Student: The target is a DUF3768 domain-containing protein from Alphaproteobacteria.

Target sequence: MISETLTRAEQIARLNDRARQGLDRTALVNFTRACLAEFCSDDTPSGLLAQAEMMKAMRQHAFVNDAHGERDFGQMTFHDTPVWFKIDYYDIDLEYGSEDPADASITRRVITIMLPSDY

Starting binder sequence: RRLLRVFGIYSSVVEPNPDDPDGDEYRVFLPDPDGGPDDYIEIVISKSELDILIERPAEMFPVVRERIAAA

The predicted pose of the binder on its target:
């Protein structure tokens, strides 16, 4: 019998994939002020469209290099401009960091879409 | 005028609506082009509407325009 045990990093990465792909109903998605100013300042409907397109790109993102194996940070290009995203792990009430990011029942993921200057 | 809650340098754009007992609605906060830099417009959309907006934004664009105008 071959038993495969996921590393802790891969357990976390799979939960991050679900959040990134819109499959985690508890996740929260933020955009930084600089990112909104770059893409979303012309008018409100066009701004929402740009936000939706960035979320689509994030859902489709393919990780090539992943320093810690958690797939919690990605670098994309959107309209020829660098756009980054990161996933942070909080407790359900968003008061403190999660005590176990590999446990979805006690963790709320916060995704931030940003410009490199915001990092 | 509504002001968006900001976590540090961030603006919350998409979050579950805490006032929705079914857990199906999301609140979306959008910059207000007629307001100051801290003024935002809030709209409420369903999970299915959000997914369609992300997947096929052109299909949802007219609905989004109407909801924003009503806000």
């Amino acid at each position: 019998m071959i038993s495969e045990t996921l590393t802790r990093a891969e357990q976390i990465a799979r939960l991050n994939d679900r959040a990134r792909q819109g499959l985690d109903r508890t996740a929260l998605v933020n955009f930084t002020r600089a990112c909104l100013a770059e893409f979303c300042s012309d008018d409100t409907p066009s701004g929402l469209l740009a936000q939706a397109e960035m979320m689509k790109a994030m859902r489709q993102h393919a990780f090539v290099n992943d320093a810690h194996g958690e797939r919690d940070f990605g670098q994309m290009t959107f309209h020829d401009t660098p756009v980054w995203f990161k996933i942070d792990y909080y407790d359900i009430d968003l008061e403190y960091g999660s005590e176990d990011p590999a446990d979805a029942s006690i963790t709320r993921r916060v995704i931030t879409i940003m410009l490199p200057s915001d990092y | 005028r509504r002001l968006l809650r900001v976590f540090g340098i961030y603006s919350s754009v998409v979050e579950p609506n805490p006032d929705d007992p079914d857990g199906d609605e999301y609140r979306v906060f959008l910059p207000d082009p007629d307001g100051g830099p801290d003024d935002y417009i809030e709209i409420v959309i369903s999970k299915s509407e959000l997914d369609i907006l992300i997947e096929r934004p052109a299909e949802m664009f007219p609905v989004v325009r109407e909801r924003i105008a009503a806000a």

Tutor: All structures and binding effects discussed here are computed predictions, not experimental findings.

Student: The first candidate swaps binder L30 for phenylalanine. How does L30F fare?

Tutor: Predicted binding is much weaker than for the starting design, our reference until something beats it. In the binder's second strand, L30 rests against target T44 and L48. With phenylalanine, the binder has no reliable placement, perhaps because the larger, rigid ring fits poorly there.

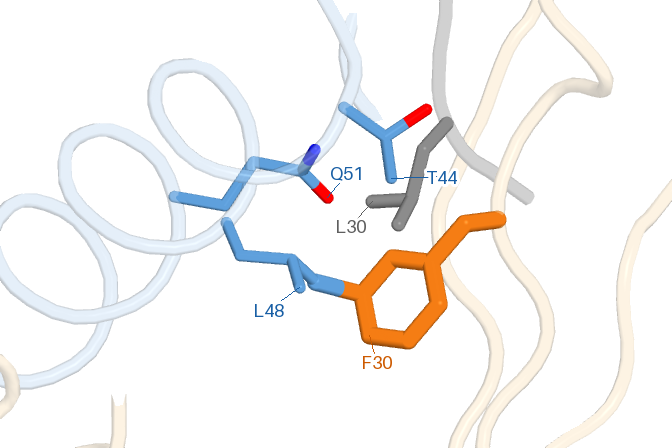
L30F beside target T44, L48 and Q51, with the old side chain gray, the new one orange and target residues blue. Here and below, any dashes link polar atoms that lie close in one sampled model; a bond that most other predictions lack is treated as absent in the text.

Student: What about L30V together with P16E?

Tutor: The modelled interface deteriorates sharply. Binder P16, in the first strand, only grazes the target in the reference, and this candidate's docking is uncertain. Valine may fall short of target T44 and L48, or losing proline may loosen the strand; the pair doesn't separate these possibilities.

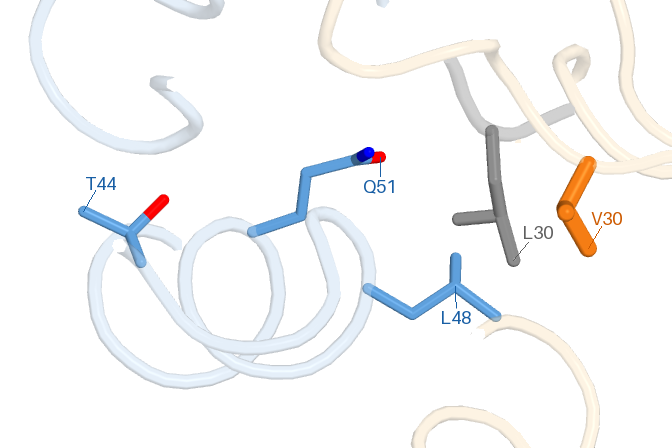
L30V with target T44, L48 and Q51.

Student: And S11A?

Tutor: It is predicted to be strongly deleterious. Binder S11 sits in a loop, lightly brushing target N30, F31 and L36. Alanine removes just a hydroxyl, yet no dependable complex emerges. Such faint contacts don't explain the loss.

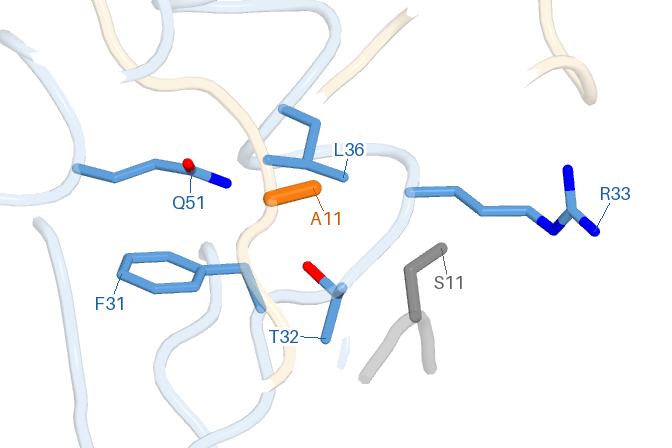
S11A overlaid on the earlier design's pose, with target F31, T32, R33, L36 and Q51.

Student: What does R65Y do?

Tutor: The modelled interaction gets much weaker. R65, on the binder's third helix, lies against target P45. Arginine's flexible carbon stem may settle on that proline in a way tyrosine cannot, though the candidate's placement is too uncertain to tell.

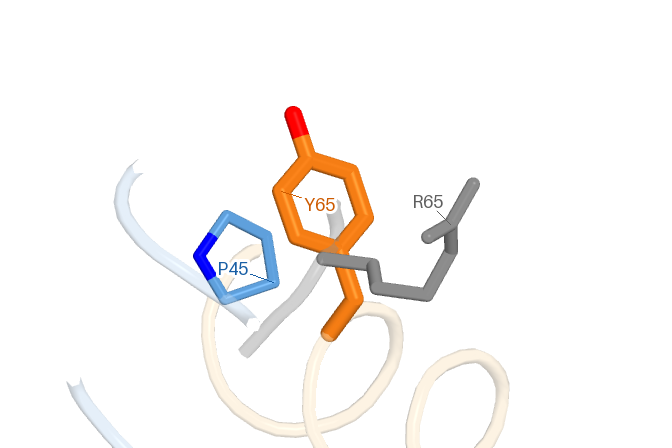
R65Y next to target P45.

Student: How about S12I?

Tutor: It is inferior by the score. Binder S12, in the first strand, skims target L28, V29 and N30. Isoleucine generally suits strands, but here it leaves the docking unresolved, possibly because its branched bulk crowds the target.

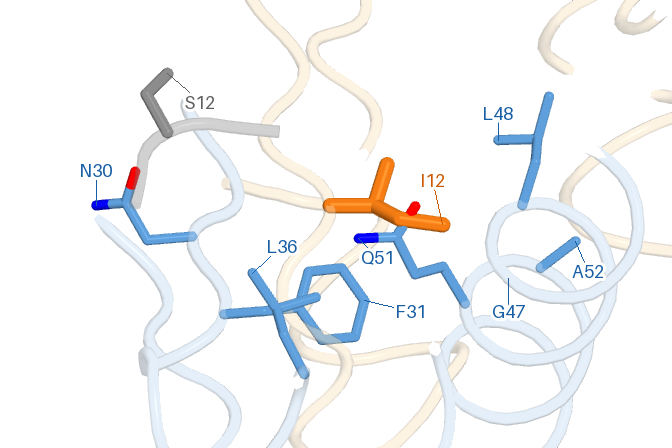
S12I superimposed on the earlier pose, among target N30, F31, L36, G47, L48, Q51 and A52.

Student: What happens with I9D and K47R together?

Tutor: Predicted binding is much stronger, and this becomes the reference. Binder loop position 9 only brushes target R33, before and after. On the second helix, K47 hydrogen-bonds to the backbone of target G22 and leans on R25; arginine loses that bond and stays against R25, despite their like charges.

Elsewhere, binder S12 gains contact with target F31, and binder P16 with target T26. The first strand may therefore be seated better, but neither swap's own contacts explain the gain, and neither can take sole credit.

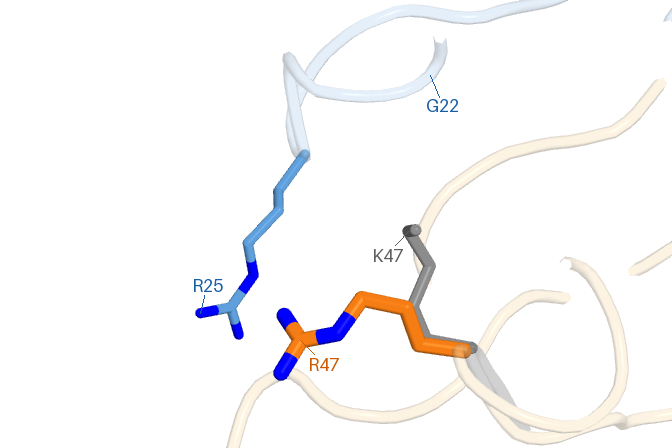
K47R with target G22 and R25.

Student: From that reference, what do Y10P and I54L give?

Tutor: The modelled interface deteriorates badly. Binder Y10, in a loop, lies against target N30, F31, T32 and T112, while I54, on the second helix, nestles among target A52, M55, K56 and R59. The candidate has no trustworthy bound arrangement. Proline may constrain the loop awkwardly, or leucine's different branching may fit the target helix poorly.

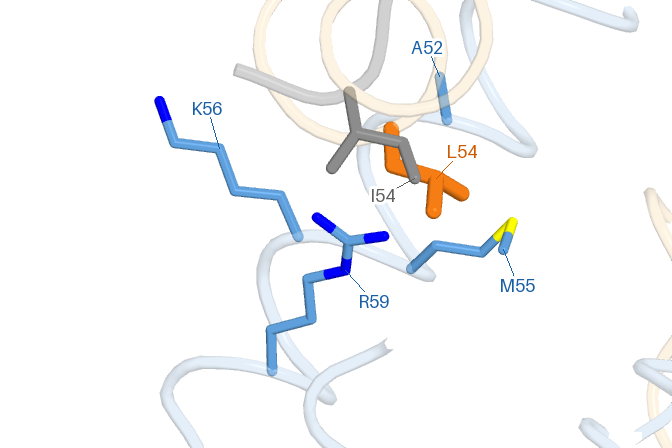
I54L placed on the earlier pose, facing target A52, M55, K56 and R59.

Student: And Y10G alone?

Tutor: It is predicted to be neutral, so the reference stays. Glycine gives up the ring's packing and merely grazes target R33 and L36; binder R47 also loses its packing against target R25. The tyrosine thus seems dispensable, suggesting that the previous candidate suffers from proline itself, I54L, or both.

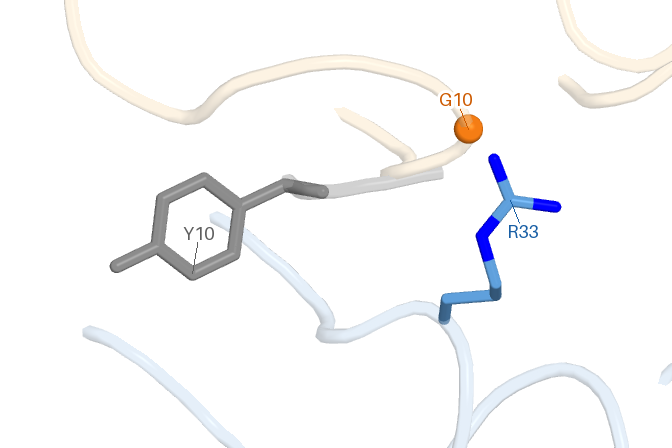
Y10G near target R33, with the old binder overlaid on the new pose.

Student: What about D9P?

Tutor: Predicted binding is essentially unchanged, and D9 is kept. Proline, like aspartate, makes only glancing contact with target R33. The earlier gain therefore probably doesn't require a negative charge at binder position 9, although removing isoleucine could still matter.

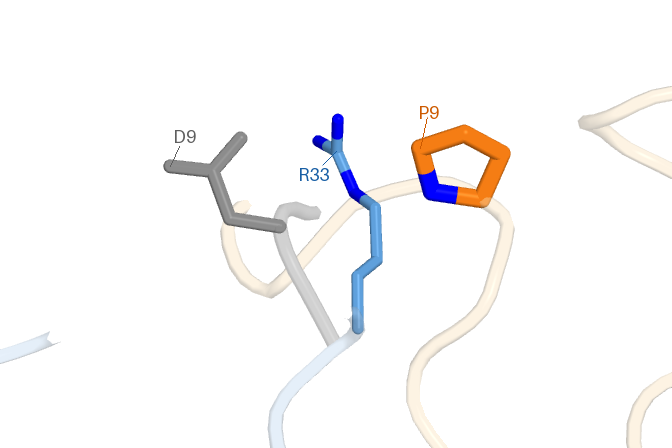
D9P near target R33, with the old binder superimposed on the new pose.

Student: How does D24E with F61V compare?

Tutor: It is far inferior by the score. Binder loop residue D24 hardly reaches target R25 in the reference, whereas the longer glutamate forms a salt bridge. On the third helix, however, F61 covers target P45 and L49, and valine retains only L49. Lost hydrophobic packing plausibly outweighs the new charge pair, though neither swap is isolated.

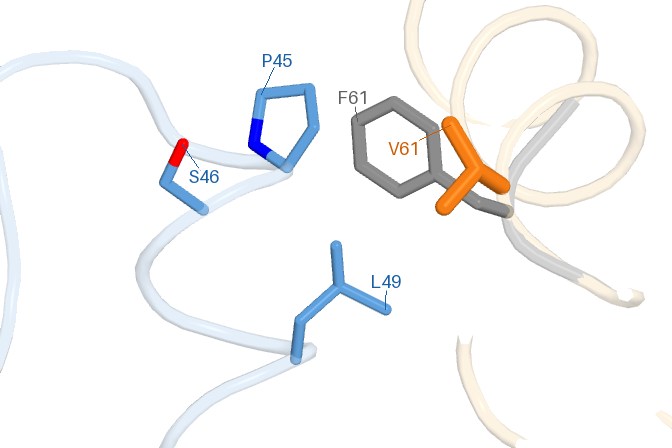
F61V with target P45, S46 and L49.

Student: What comes of L53I?

Tutor: The modelled interaction gets weaker. L53, on the binder's second helix, fits against target L48 and A52, while isoleucine only skims L49 and A52. Branching nearer the backbone may spoil that fit. Binder L3 and P57 gain contacts with target L94 and E53, respectively, and binder R47 bonds to target G22, apparently without compensating.

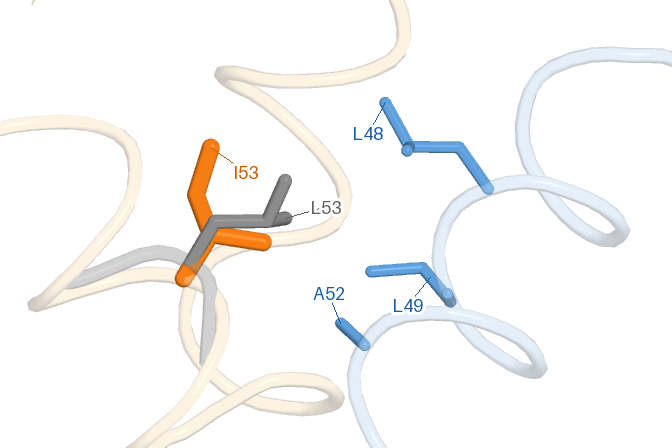
L53I beside target L48, L49 and A52.

Student: And V6Q?

Tutor: It comes out about level by the score and isn't carried forward. V6, on the binder's first helix, has marginal contact with target L94, and glutamine finds no lasting partner. There seems to be little to lose in this exchange.

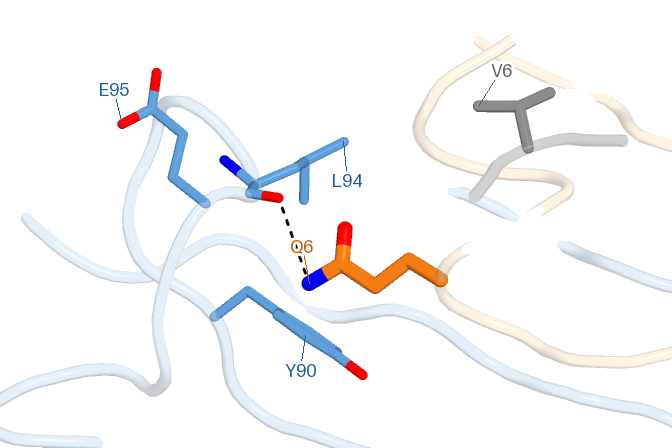
V6Q with target Y90, L94 and E95, the old binder overlaid on the new pose.

Student: What about S12M plus E55Q?

Tutor: The pair is predicted to be highly deleterious. In the reference, binder S12 pairs its backbone with target F31, nestles against F31 and L36, and hydrogen-bonds to Q51. Binder E55, on the second helix, bonds to target K56 through its backbone, which glutamine could in principle preserve. That makes methionine's bulk a suspect, consistent with S12I, but the candidate cannot be placed reliably and E55Q may contribute.

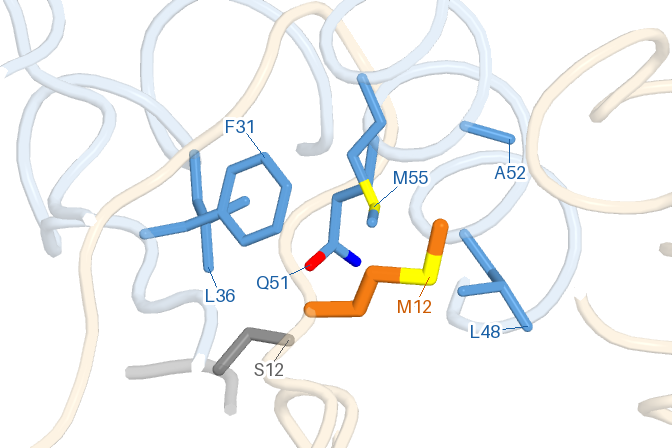
S12M laid over the earlier pose, with target F31, L36, L48, Q51, A52 and M55.

Student: How does R1L fare?

Tutor: Predicted binding is weaker. Neither residue at the binder's amino terminus holds a steady contact with the target, and binder P57 gains one with target E53. The contacts don't account for this result.

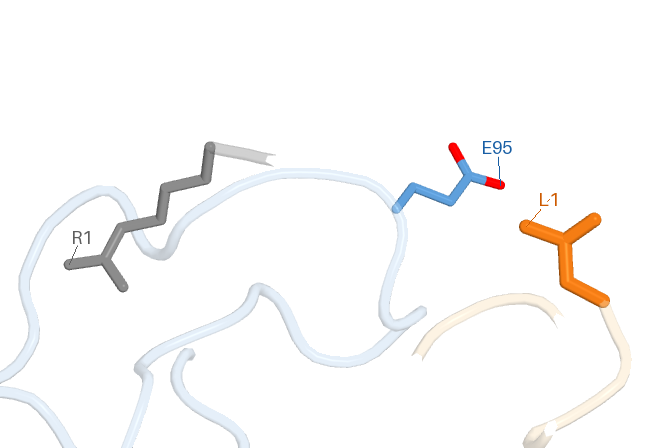
R1L and target E95, with the old binder placed on the new pose.

Student: What does I54W do?

Tutor: The modelled interface deteriorates greatly. Binder I54 sits against target A52, M55, K56 and R59, where even the charged residues offer carbon stems for packing. With tryptophan, no convincing complex forms in the prediction, suggesting that the double ring is too large for this spot.

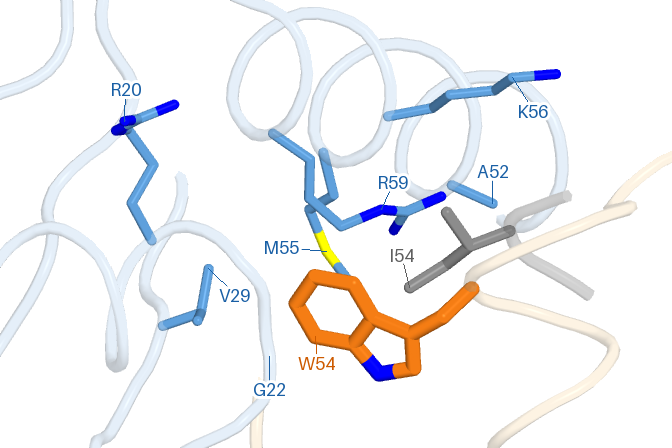
I54W among target R20, G22, V29, A52, M55, K56 and R59.

Student: And S11Y with F61K?

Tutor: The modelled interaction gets far weaker. Binder S11 shares a backbone hydrogen bond with target F31 and touches R33, whereas tyrosine keeps no stable contact. Lysine at binder position 61 retains target L49 but loses P45, as valine does.

Binder V64 picks up target P45, but binder P16 loses target T26, and binder P31 loses its backbone bond to target T44. Either swap could be responsible for this wider disturbance.

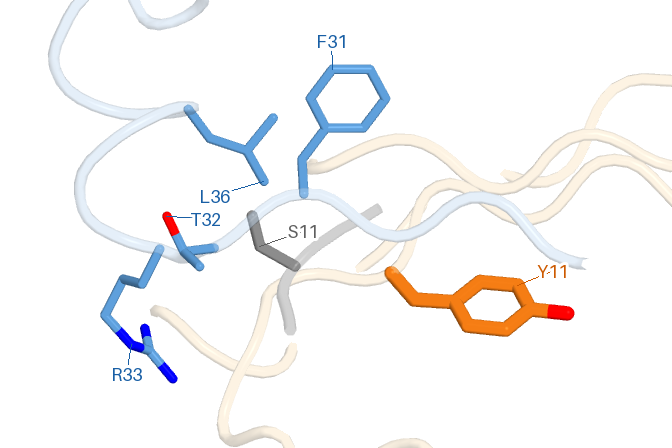
S11Y with target F31, T32, R33 and L36.

Student: What happens with V14W?

Tutor: The modelled interface improves greatly, making this the reference. V14, in the binder's first strand, offers a backbone hydrogen bond to target V29. Tryptophan keeps it, spreads against target V29, F31, L48 and M55, and hydrogen-bonds to Q51. Its broad ring and NH group appear to suit a hydrophobic patch with a polar partner that valine cannot reach.

Binder P16 also gains target A27 and L28, and binder R47 bonds to the backbone of target G22. Binder P31 loses its bond to target T44, while binder L53 and I54 give up target L48 and M55, respectively, both now contacted by the tryptophan.

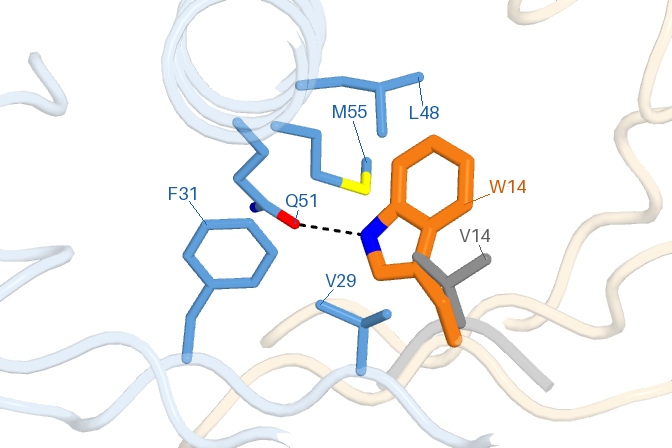
V14W with target V29, F31, L48, Q51 and M55.

Student: Which design is best overall?

Tutor: The one carrying I9D, K47R and V14W. Its predicted binding is much stronger than the starting design's, and its interface is modelled with confidence.

Final sequence: RRLLRVFGDYSSVWEPNPDDPDGDEYRVFLPDPDGGPDDYIEIVISRSELDILIERPAEMFPVVRERIAAA

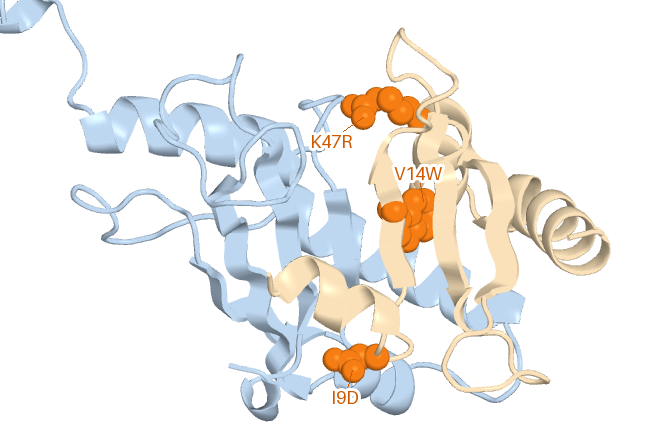
The whole final complex, with the target pale blue, the binder pale orange and the side chains changed by I9D, K47R and V14W as orange spheres.

Student: So what does this target want from a binder?

Tutor: The predictions favor a binder strand that pairs with the backbone of target V29 and F31, with a small serine at position 12 and a large tryptophan at 14. Around it, they favor closely fitted hydrophobic side chains: binder L30 against target T44 and L48, L53 and I54 around target A52, and F61 across target P45 and L49. Binder S11, R65 and, for unclear reasons, R1 are worth keeping. Binder D24 and D51 form salt bridges with target R25 and R59, though their individual value is untested, and binder R47 is supported only together with I9D.

Binder positions 6, 9 and 10 each tolerate a very different residue, at least before W14 is added. The predictions argue against bulk at 12, aromatic replacements at 30, 54 or 65, altered branching at 53 and, less certainly, losing the ring at 61. They reward extra size at position 14, where it adds packing and a hydrogen bond while preserving the backbone pairing.